The target is a DUF5615 family PIN-like protein from Sphingomonadales, and the binder is an antibody Fv.

Target: MRFLLDVHVGASVASALLRQNHDVLSAIDGHADWTDVALLDLAVRENRVLITEDRDFSDLIYRDASEAPPGVIYIRCGPADLPTMADRLILVLANTNVVGHMVVIQRTSVRHRSLPGKKANDA

Starting binder, heavy chain (HC) then light chain (LC): VH: QVQLVESGPGLVQPSQSLSITCTVSGFSLSDNGIHWVRQSPGKGLEWLGVISSRGKTNYNAAFISRLSITKDNSKSQVFFKMNSLQPNDTAVYYCDRVEYKRPYYGYWGQGTLVTVSA VL: DVLMTQSPLSLPVSLGDQASISCRSSQTLEDFDGDHVLEWYLQKPGQSPKLLIYKESNRAYGVPDRFSGSGSGTDFTLKISRVEAEDLGVYYCFQYQDKPHTFGGGTKLEIK

Computed backbone of the complex, before any changes:
Amino acid sequence: MRFLLDVHVGASVASALLRQNHDVLSAIDGHADWTDVALLDLAVRENRVLITEDRDFSDLIYRDASEAPPGVIYIRCGPADLPTMADRLILVLANTNVVGHMVVIQRTSVRHRSLPGKKANDA
Amino acid sequence: QVQLVESGPGLVQPSQSLSITCTVSGFSLSDNGIHWVRQSPGKGLEWLGVISSRGKTNYNAAFISRLSITKDNSKSQVFFKMNSLQPNDTAVYYCDRVEYKRPYYGYWGQGTLVTVSA
Amino acid sequence: DVLMTQSPLSLPVSLGDQASISCRSSQTLEDFDGDHVLEWYLQKPGQSPKLLIYKESNRAYGVPDRFSGSGSGTDFTLKISRVEAEDLGVYYCFQYQDKPHTFGGGTKLEIK
Repeated sequence: MRFLLDVHVGASVASALLRQNHDVLSAIDGHADWTDVALLDLAVRENRVLITEDRDFSDLIYRDASEAPPGVIYIRCGPADLPTMADRLILVLANTNVVGHMVVIQRTSVRHRSLPGKKANDA
Repeated sequence: QVQLVESGPGLVQPSQSLSITCTVSGFSLSDNGIHWVRQSPGKGLEWLGVISSRGKTNYNAAFISRLSITKDNSKSQVFFKMNSLQPNDTAVYYCDRVEYKRPYYGYWGQGTLVTVSA
Repeated sequence: DVLMTQSPLSLPVSLGDQASISCRSSQTLEDFDGDHVLEWYLQKPGQSPKLLIYKESNRAYGVPDRFSGSGSGTDFTLKISRVEAEDLGVYYCFQYQDKPHTFGGGTKLEIK
């Protein structure tokens, strides 16, 4: 699967995804000063699932009506939970269809919503 | 200083088209989308649609057959067009900046009254 | 469409009173990340609507702390702890959980 990681998403997440043979683009590598709009557009243009800790992307997609990428993973955790979230992300990817969805990953729960114009699992 | 200003025709004859320009300053249309809302005595406040920062549009289904929103980022202008106006389309028309980054400010234009003669 | 029902339609108060305005939605406004996508606006005569509260309980920039929002699911409340003259006008709730985005019918806050 192809991913774009926001600048705040740590190296442990990137490494975990690479070990699972995913195509990973991190915003740290040449896109660190890009706006949320520009990063979202990059995820759409390159057909990448966006991984972020920034809740602003929700309203950018659902309120601004920006075109949605193939998926969005929003990691929502406290600072103490960050080191463990890489393993949790891998479990979520194994057990949850993220394509066509915005998926919120917290320490103890996973929630999701269909992205606009994406009907991956809708009858 | 963020500002939005609607400019419209004031009076429109029945069955004619309405064109309103929203001119923005203090932010870039490449960074924020623009909502369109109208307010009438009969229907209150109605969300009409949005043009995103990237130029994608989404319209209220009740208006989709006669509504077109476009923009020119270099002129800082958003263009609202609605066809086939009837007297019940008489309303104040607003543009507002889409807020997505906290904290929200809630920037709206002053609105422009459009009257469709009976 | 998500129906937004406000009550009361008119709320007469004395200056300095607490005021409480209700909004009920026909479906949950809790989105997937636990936020409620519900806003409160004040419109004074001859003016555009002014944002007071976003995401159910967050005050917009520059809004005084006498305004507070609360609620969950389908039931939401705006409270004004001490009404001032500049708080008079019509209050609207607004949702963007589903399209079309919809406003409530309004609550007029007015002097007794």

Every structure and every outcome described here is computed, not measured in a laboratory. Residues are numbered sequentially along each chain as shown, not by an antibody numbering scheme.

The site on the target has two characters. Its helices and nearby loops are rich in acid: Asp36, Asp41, Asp56, Asp59, Asp64 and Glu67, with the apolar Val37 and Leu60 among them. Its strands offer a mixed surface of Tyr74, Met102 and Val104 beside the basic Arg76, Arg111 and Arg113. Two more arginines, Arg55 and Arg63, lie on the helical side.

In the starting model, the heavy chain covers much of the acidic region. HC Arg54 in CDR-H2 forms a salt bridge with target Asp41, and HC Tyr100 in CDR-H3 packs on target Asp59 and Leu60. The light chain reaches the strands through CDR-L1, where LC Phe32 packs on target Tyr62, Met102, Val104 and Arg113. LC Asp35 and LC Glu39 pair with target Arg55 and Arg63, while LC Tyr96 in CDR-L3 hydrogen-bonds to target Asp59.

## Round 1: LC p.Phe32Met/p.Asp33Leu

This round changes two neighbors in CDR-L1, LC p.Phe32Met/p.Asp33Leu. The pair is predicted to stabilize the complex, and both substitutions enter the running best.

LC Phe32 packs on target Tyr62, Met102, Val104 and Arg113. Met32 keeps Val104 and Arg113, gives up the other two, and adds Arg111 and His112. LC Asp33 packs only on target Tyr74, whereas Leu33 packs on Arg55, Tyr74 and Val104. An apolar side chain probably suits this patch better than a charged one, though the round does not separate the two substitutions.

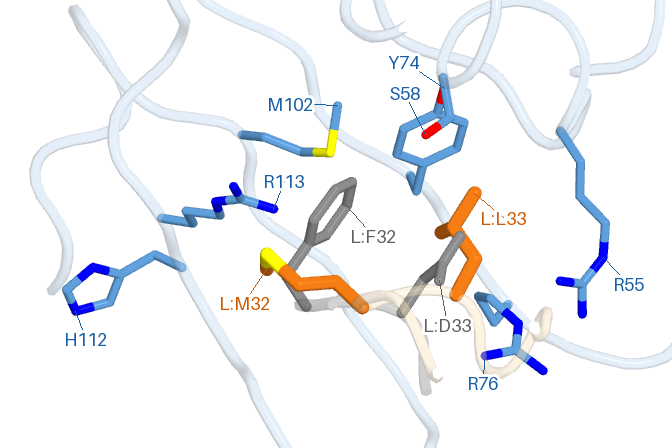
LC p.Phe32Met/p.Asp33Leu near target Arg55, Tyr74, Met102 and Arg113, with the old side chains in gray, the new ones in orange and the target's residues in blue. Each close-up shows one of several predicted models, with close polar atoms joined by dashes; the text counts only contacts that most of the models share.

## Round 2: HC p.Val98Ile with LC p.Met32Phe/p.Leu33Asp

Here HC p.Val98Ile, in CDR-H3, is combined with LC p.Met32Phe/p.Leu33Asp, which restores the original CDR-L1 pair. The combination is predicted to be harmful, so the running best stays unchanged.

HC Ile98 packs on target Arg63 and Asp64 just as Val98 does. In the light chain, Phe32 regains Tyr62 and Met102, but Asp33 loses all of Leu33's packing on Arg55, Tyr74 and Val104, keeping only a backbone hydrogen bond to Arg76. That lost apolar packing is a plausible cause, but the three substitutions cannot be ranked individually.

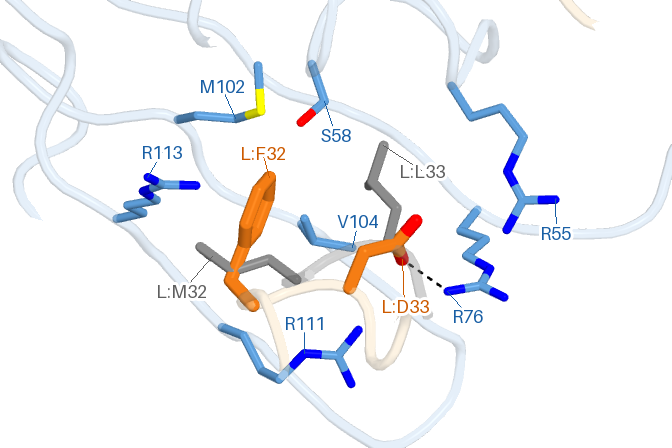
LC p.Met32Phe/p.Leu33Asp near target Arg55, Arg76, Met102, Val104 and Arg111.

## Round 3: HC p.Tyr105Glu with LC p.Met32Phe

This round pairs HC p.Tyr105Glu, in CDR-H3, with LC p.Met32Phe, and this time LC Leu33 stays in place. The result is predicted to be harmless, about level with the running best, which is kept as it was.

HC residue 105 has no steady contact with the target as either Tyr or Glu. LC Phe32 again packs on target Tyr62, Met102, Val104 and Arg113, but loses the backbone hydrogen bond to Arg111 that Met32 makes. Phe and Met are both bulky and apolar, which may be why exchanging them costs little here.

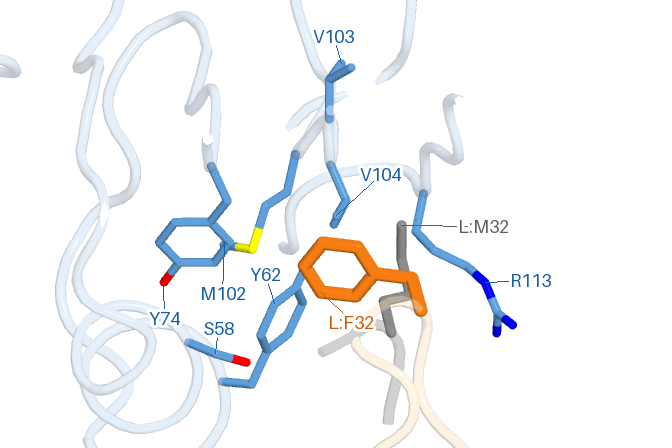
LC p.Met32Phe near target Tyr62, Tyr74, Met102, Val104 and Arg113.

## Round 4: HC p.Asp31Asn

A single substitution is tried in CDR-H1, HC p.Asp31Asn. It is predicted to be helpful and joins the running best.

HC Asp31 sits at the edge of the interface, with only marginal contact to target Thr35 and Val37, and Asn31 has even less, touching Val37 alone. The contacts therefore do not explain the gain. One possibility is that removing a negative charge eases repulsion from this acid-rich side of the target. Since nothing else changes, the predicted benefit belongs to this substitution.

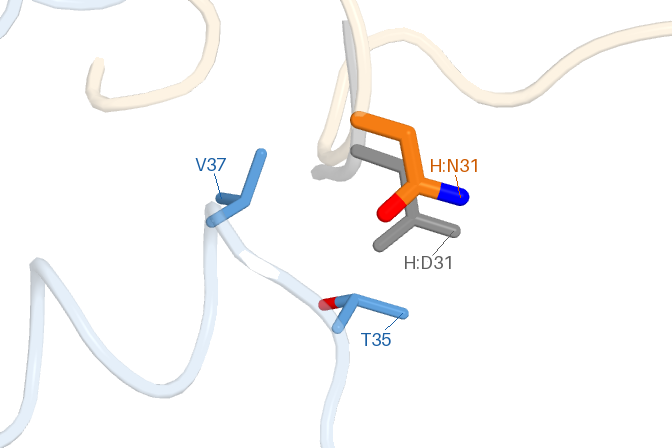
HC p.Asp31Asn near target Thr35 and Val37.

## Round 5: HC p.Ser52Glu/p.Arg54Lys

Two CDR-H2 positions change together, HC p.Ser52Glu/p.Arg54Lys. The pair is predicted to destabilize the complex and is not carried forward.

HC Ser52 packs on target Asp64, while Glu52 packs on Ala65 instead. HC Arg54 forms salt bridges with both Asp41 and Glu67; Lys54 keeps the one with Asp41 but only packs on Glu67. Elsewhere, HC Glu99 loses its backbone hydrogen bond to Arg63. Adding a negative charge at HC 52, close to target acids, is a likely liability, although the effect of Lys54 is not isolated.

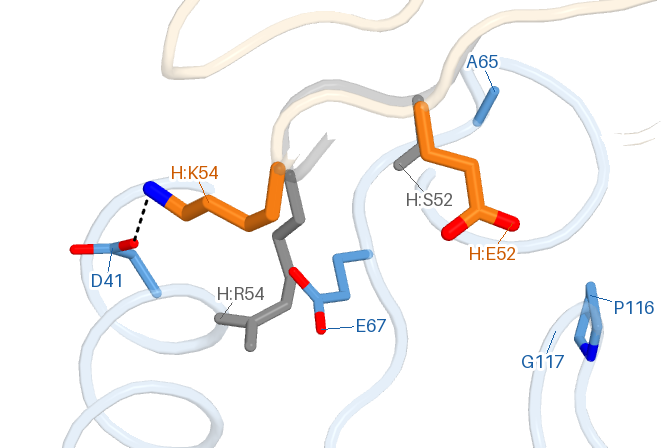
HC p.Ser52Glu/p.Arg54Lys near target Asp41, Ala65 and Glu67, with the old binder laid onto the new pose.

## Round 6: HC p.Gly33Arg with LC p.Leu33Glu

The next pair is HC p.Gly33Arg in CDR-H1 and LC p.Leu33Glu in CDR-L1. It is predicted to be harmful, and the running best stands.

HC Gly33 offers a backbone hydrogen bond to target Asp64. The side chain of Arg33 instead hydrogen-bonds to the backbone of Leu60 and Arg63. LC Glu33 gains a salt bridge with Arg76 but keeps only Tyr74 from Leu33's packing on Arg55, Tyr74 and Val104. The new polar contacts evidently do not compensate in the prediction, perhaps because a charge replaces a well-packed apolar side chain at LC 33.

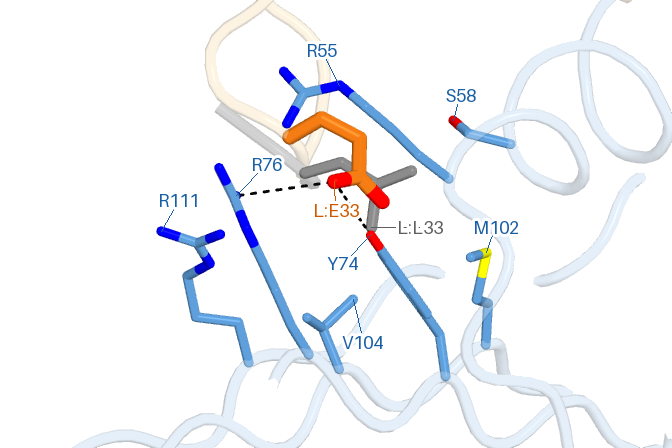
LC p.Leu33Glu near target Arg55, Tyr74, Arg76 and Val104.

## Round 7: LC p.Asp35Gly/p.Tyr96Ser

This round shortens two light-chain residues, one in CDR-L1 and one in CDR-L3: LC p.Asp35Gly/p.Tyr96Ser. Together they are predicted to destabilize the complex, so neither is kept.

LC Asp35 forms a salt bridge with target Arg55, which Gly35 cannot make, though LC Asp31 now pairs with that arginine. LC Tyr96 hydrogen-bonds to Asp59 and packs on Asp59 and Arg63; Ser96 retains only the packing on Arg63. Ser is probably too small to replace Tyr here, but the two losses arrive together.

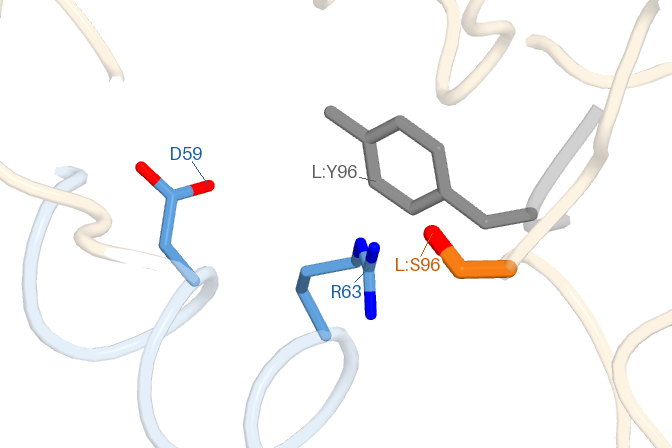
LC p.Tyr96Ser near target Asp59 and Arg63.

## Round 8: HC p.Tyr100Pro with LC p.Asp35Phe/p.Phe94Met

Three substitutions are combined: HC p.Tyr100Pro in CDR-H3, and LC p.Asp35Phe/p.Phe94Met in CDR-L1 and CDR-L3. The set is predicted to be harmless, but it brings no advance and the running best is retained.

HC Tyr100 packs on target Val37, Asp59 and Leu60, while Pro100 has only slight contact with Asp56 and Leu60. LC Phe35 still packs on Arg55 but loses the salt bridge. LC residue 94 touches Arg63 only lightly in either form. The contacts would suggest a cost, and they do not explain why none is predicted.

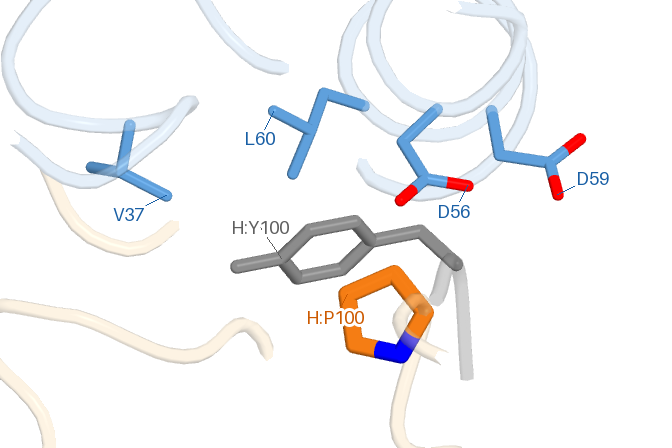
HC p.Tyr100Pro near target Val37, Asp56, Asp59 and Leu60.

## Round 9: HC p.Asn32Gln/p.Val50Leu

Two heavy-chain positions change, HC p.Asn32Gln/p.Val50Leu, in CDR-H1 and CDR-H2. The outcome is predicted to be neutral, and the running best does not move.

HC residue 32 makes only slight contact with target Asp64 as Asn or as Gln. HC Val50 lies lightly against Arg63, Asp64 and Ala65, and the larger Leu50 packs on Ala65. Both substitutions preserve the general character of the side chain, which fits a small effect.

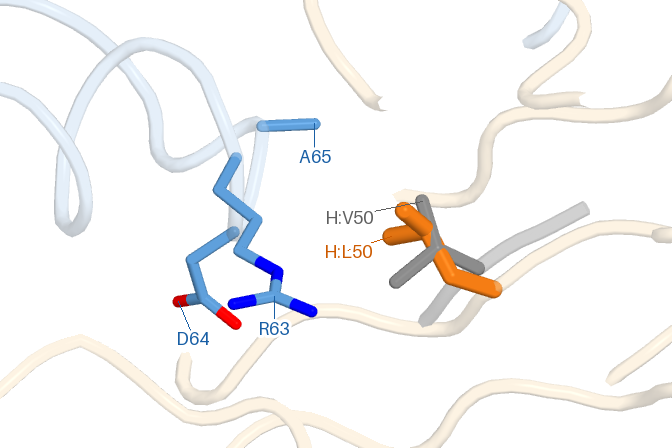
HC p.Val50Leu near target Arg63, Asp64 and Ala65.

## Round 10: HC p.Ser52Asp/p.Arg54Asp with LC p.Phe94Gly

CDR-H2 is revisited with HC p.Ser52Asp/p.Arg54Asp, alongside LC p.Phe94Gly in CDR-L3. The trio is predicted to be harmless, about equal to the running best, and is set aside.

HC Arg54 gives up its salt bridges with target Asp41 and Glu67, and Asp54 sits near Asp41 with like charge. However, the whole binder shifts on the target, and HC Lys56 forms a salt bridge with Asp41. That replacement may offset the loss, so the contact changes cannot be read as the simple effect of each substitution.

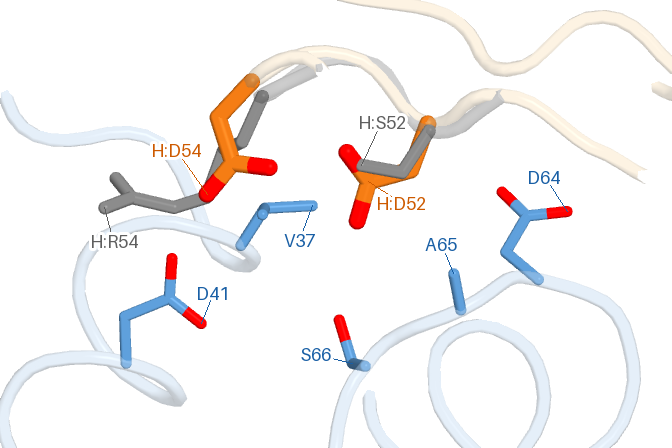
HC p.Ser52Asp/p.Arg54Asp near target Val37, Asp41, Asp64 and Ala65, with the old binder laid onto the new pose.

## Round 11: HC p.Asn31Trp with LC p.Glu39Lys

HC p.Asn31Trp, in CDR-H1, is tried with LC p.Glu39Lys, in CDR-L1. The pair is predicted to be harmful, and the running best is unchanged.

Despite its size, HC Trp31 makes no more than the slight contact with target Val37 that Asn31 has. LC Glu39 forms a salt bridge with Arg63, and Lys39 has no steady contact at all. Placing a positive charge where an acid pairs with an arginine is a likely problem, but HC Trp31 may also contribute.

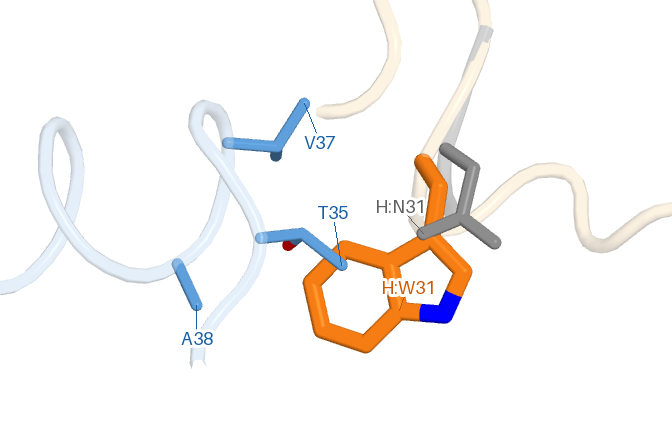
HC p.Asn31Trp near target Thr35, Val37 and Ala38.

## Round 12: HC p.Tyr100Leu with LC p.His101Phe

The substitutions are HC p.Tyr100Leu in CDR-H3 and LC p.His101Phe in CDR-L3. They are predicted to stabilize the complex, and both join the running best.

HC Tyr100 packs on target Val37, Asp59 and Leu60; Leu100 exchanges Val37 for Asp64. LC His101 barely meets Tyr62, whereas Phe101 packs on Arg63. HC Arg102 also gains a salt bridge with Asp56. Phe101's added packing is a reasonable source of the gain, though the credit remains shared.

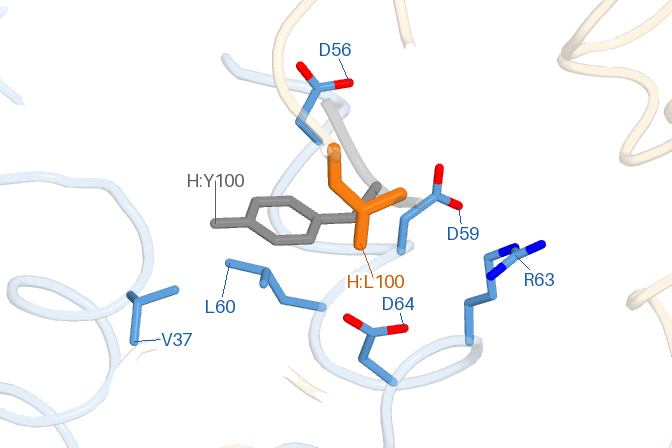
HC p.Tyr100Leu near target Val37, Asp59, Leu60 and Asp64.

## Round 13: HC p.Gly33Ala/p.Ser53Pro

Two small changes are made in CDR-H1 and CDR-H2, HC p.Gly33Ala/p.Ser53Pro. The pair is predicted to be helpful and is carried forward.

HC Gly33 only grazes target Asp64, while Ala33 packs on it. HC Ser53 lies loosely near Val37 and Ser66, and Pro53 packs on Val37. HC Lys56 also comes to pack on Glu67. The likely benefit is modest apolar bulk that fills space without adding charge, but neither substitution is tested alone.

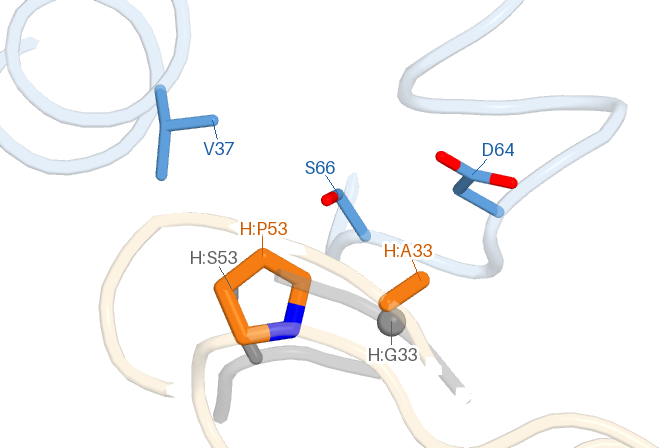
HC p.Gly33Ala/p.Ser53Pro near target Val37, Asp64 and Ser66.

## Round 14: HC p.Asn31Ser with LC p.Tyr96Arg

This round tests HC p.Asn31Ser in CDR-H1 with LC p.Tyr96Arg in CDR-L3. The combination is predicted to destabilize the complex, leaving the running best as it was.

HC Ser31, like Asn31, has only marginal contact, here with target Val37. LC Tyr96 loses its hydrogen bond to Asp59 and its packing there when it becomes Arg96, which packs on Arg63 alone. Two like charges side by side are probably unfavorable, although HC Ser31 cannot be excluded as a contributor.

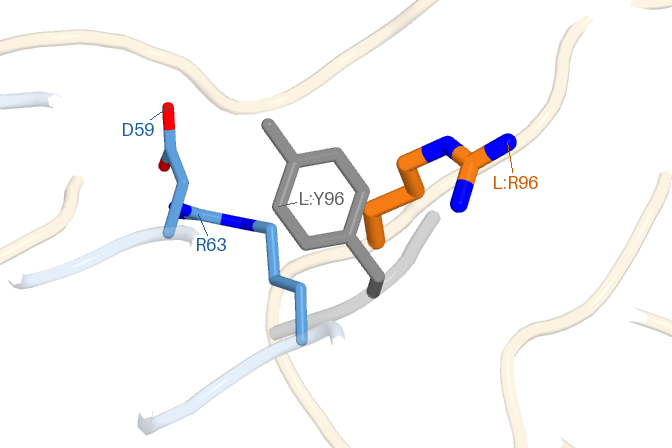
LC p.Tyr96Arg near target Asp59 and Arg63.

## Round 15: HC p.Leu100Val with LC p.Met32Gln/p.Gln97Trp

Three substitutions enter together: HC p.Leu100Val in CDR-H3, and LC p.Met32Gln/p.Gln97Trp in CDR-L1 and CDR-L3. The set is predicted to be helpful and becomes part of the running best.

HC Val100 keeps packing on target Leu60 and trades Asp59 for Asp56. LC Gln32 hydrogen-bonds to Ser58 and Arg113 while still packing on Met102, Val104 and Arg113. LC Gln97 hardly meets Arg113; Trp97 packs on it and adds a backbone hydrogen bond. A polar side chain at LC 32 plausibly suits this mixed surface, but the three contributions are not separated.

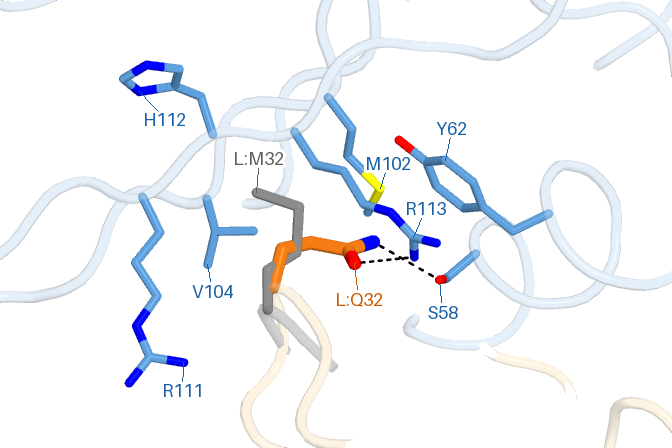
LC p.Met32Gln near target Ser58, Met102, Val104, Arg111 and Arg113.

## Round 16: LC p.Gln32Phe/p.Phe101Tyr

Two light-chain positions change again, LC p.Gln32Phe/p.Phe101Tyr, in CDR-L1 and CDR-L3. The pair is predicted to be harmful and is not adopted.

LC Phe32 keeps the packing on target Met102, Val104 and Arg113 but loses Gln32's hydrogen bonds to Ser58 and Arg113. LC Phe101 packs on Arg63, whereas Tyr101 hydrogen-bonds to the backbone of Tyr62 instead. The lost polar contacts at LC 32 may matter, but the two positions change together.

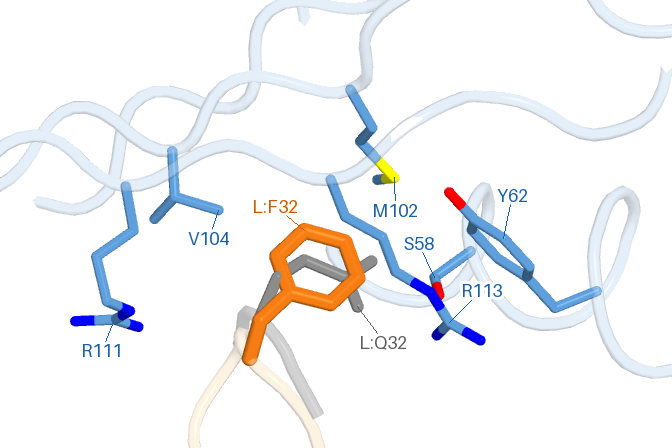
LC p.Gln32Phe near target Ser58, Met102, Val104, Arg111 and Arg113.

## The final design

The overall best is the design from Round 15, predicted to be far better than the starting binder. It carries HC p.Asp31Asn/p.Gly33Ala/p.Ser53Pro/p.Tyr100Val and LC p.Phe32Gln/p.Asp33Leu/p.Gln97Trp/p.His101Phe.

Final binder, heavy chain then light chain: VH: QVQLVESGPGLVQPSQSLSITCTVSGFSLSNNAIHWVRQSPGKGLEWLGVISPRGKTNYNAAFISRLSITKDNSKSQVFFKMNSLQPNDTAVYYCDRVEVKRPYYGYWGQGTLVTVSA VL: DVLMTQSPLSLPVSLGDQASISCRSSQTLEDQLGDHVLEWYLQKPGQSPKLLIYKESNRAYGVPDRFSGSGSGTDFTLKISRVEAEDLGVYYCFQYWDKPFTFGGGTKLEIK

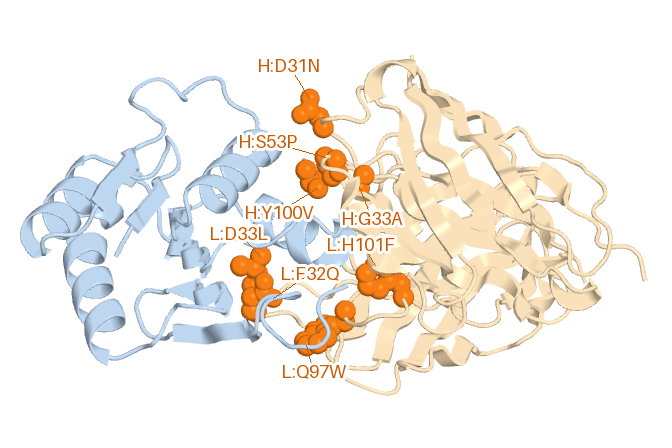
The whole final complex, with the target in pale blue, the binder in pale orange and the side chains that differ from the start as orange spheres.

## What this target wants from a binder

The predictions favor a binder that matches the target's two characters. Toward the acidic side, the final model places HC Arg54 against target Asp41, HC Lys56 against Asp122, HC Lys101 against Asp36, Asp54 and Asp56, and LC Lys55 against Asp59. Of these, only HC 54 is tested, and its loss is tolerated when the binder shifts, so basic side chains look suitable here rather than proven essential. Asn at HC 31 is the one preference isolated by a single substitution.

Small apolar residues look favorable at HC 33, 53 and 100, with Ala, Pro and Val in the final design. At LC 33, Leu is the most consistent choice: it arrives with a gain, and both acidic replacements accompany losses. LC 32 appears to favor Gln, which can meet polar and apolar neighbors at once. Aromatic side chains suit LC 96, 97 and 101, with Tyr, Trp and Phe respectively, the first beside target Asp59 and Arg63. All these preferences come from combined substitutions and keep that doubt.

The predictions advise against acidic residues at LC 33, a basic residue at LC 39 or LC 96 near target Arg63, and trimming LC Tyr96 to Ser. An acid at HC 52 gives mixed results and offers no predicted gain. Acidic LC residues near target Arg55, Arg63 and Arg111 are sensible partners, yet LC Asp35 can be replaced by Phe without predicted harm in one combination. A salt bridge in the model is therefore a reason to test a position, not proof that it is indispensable.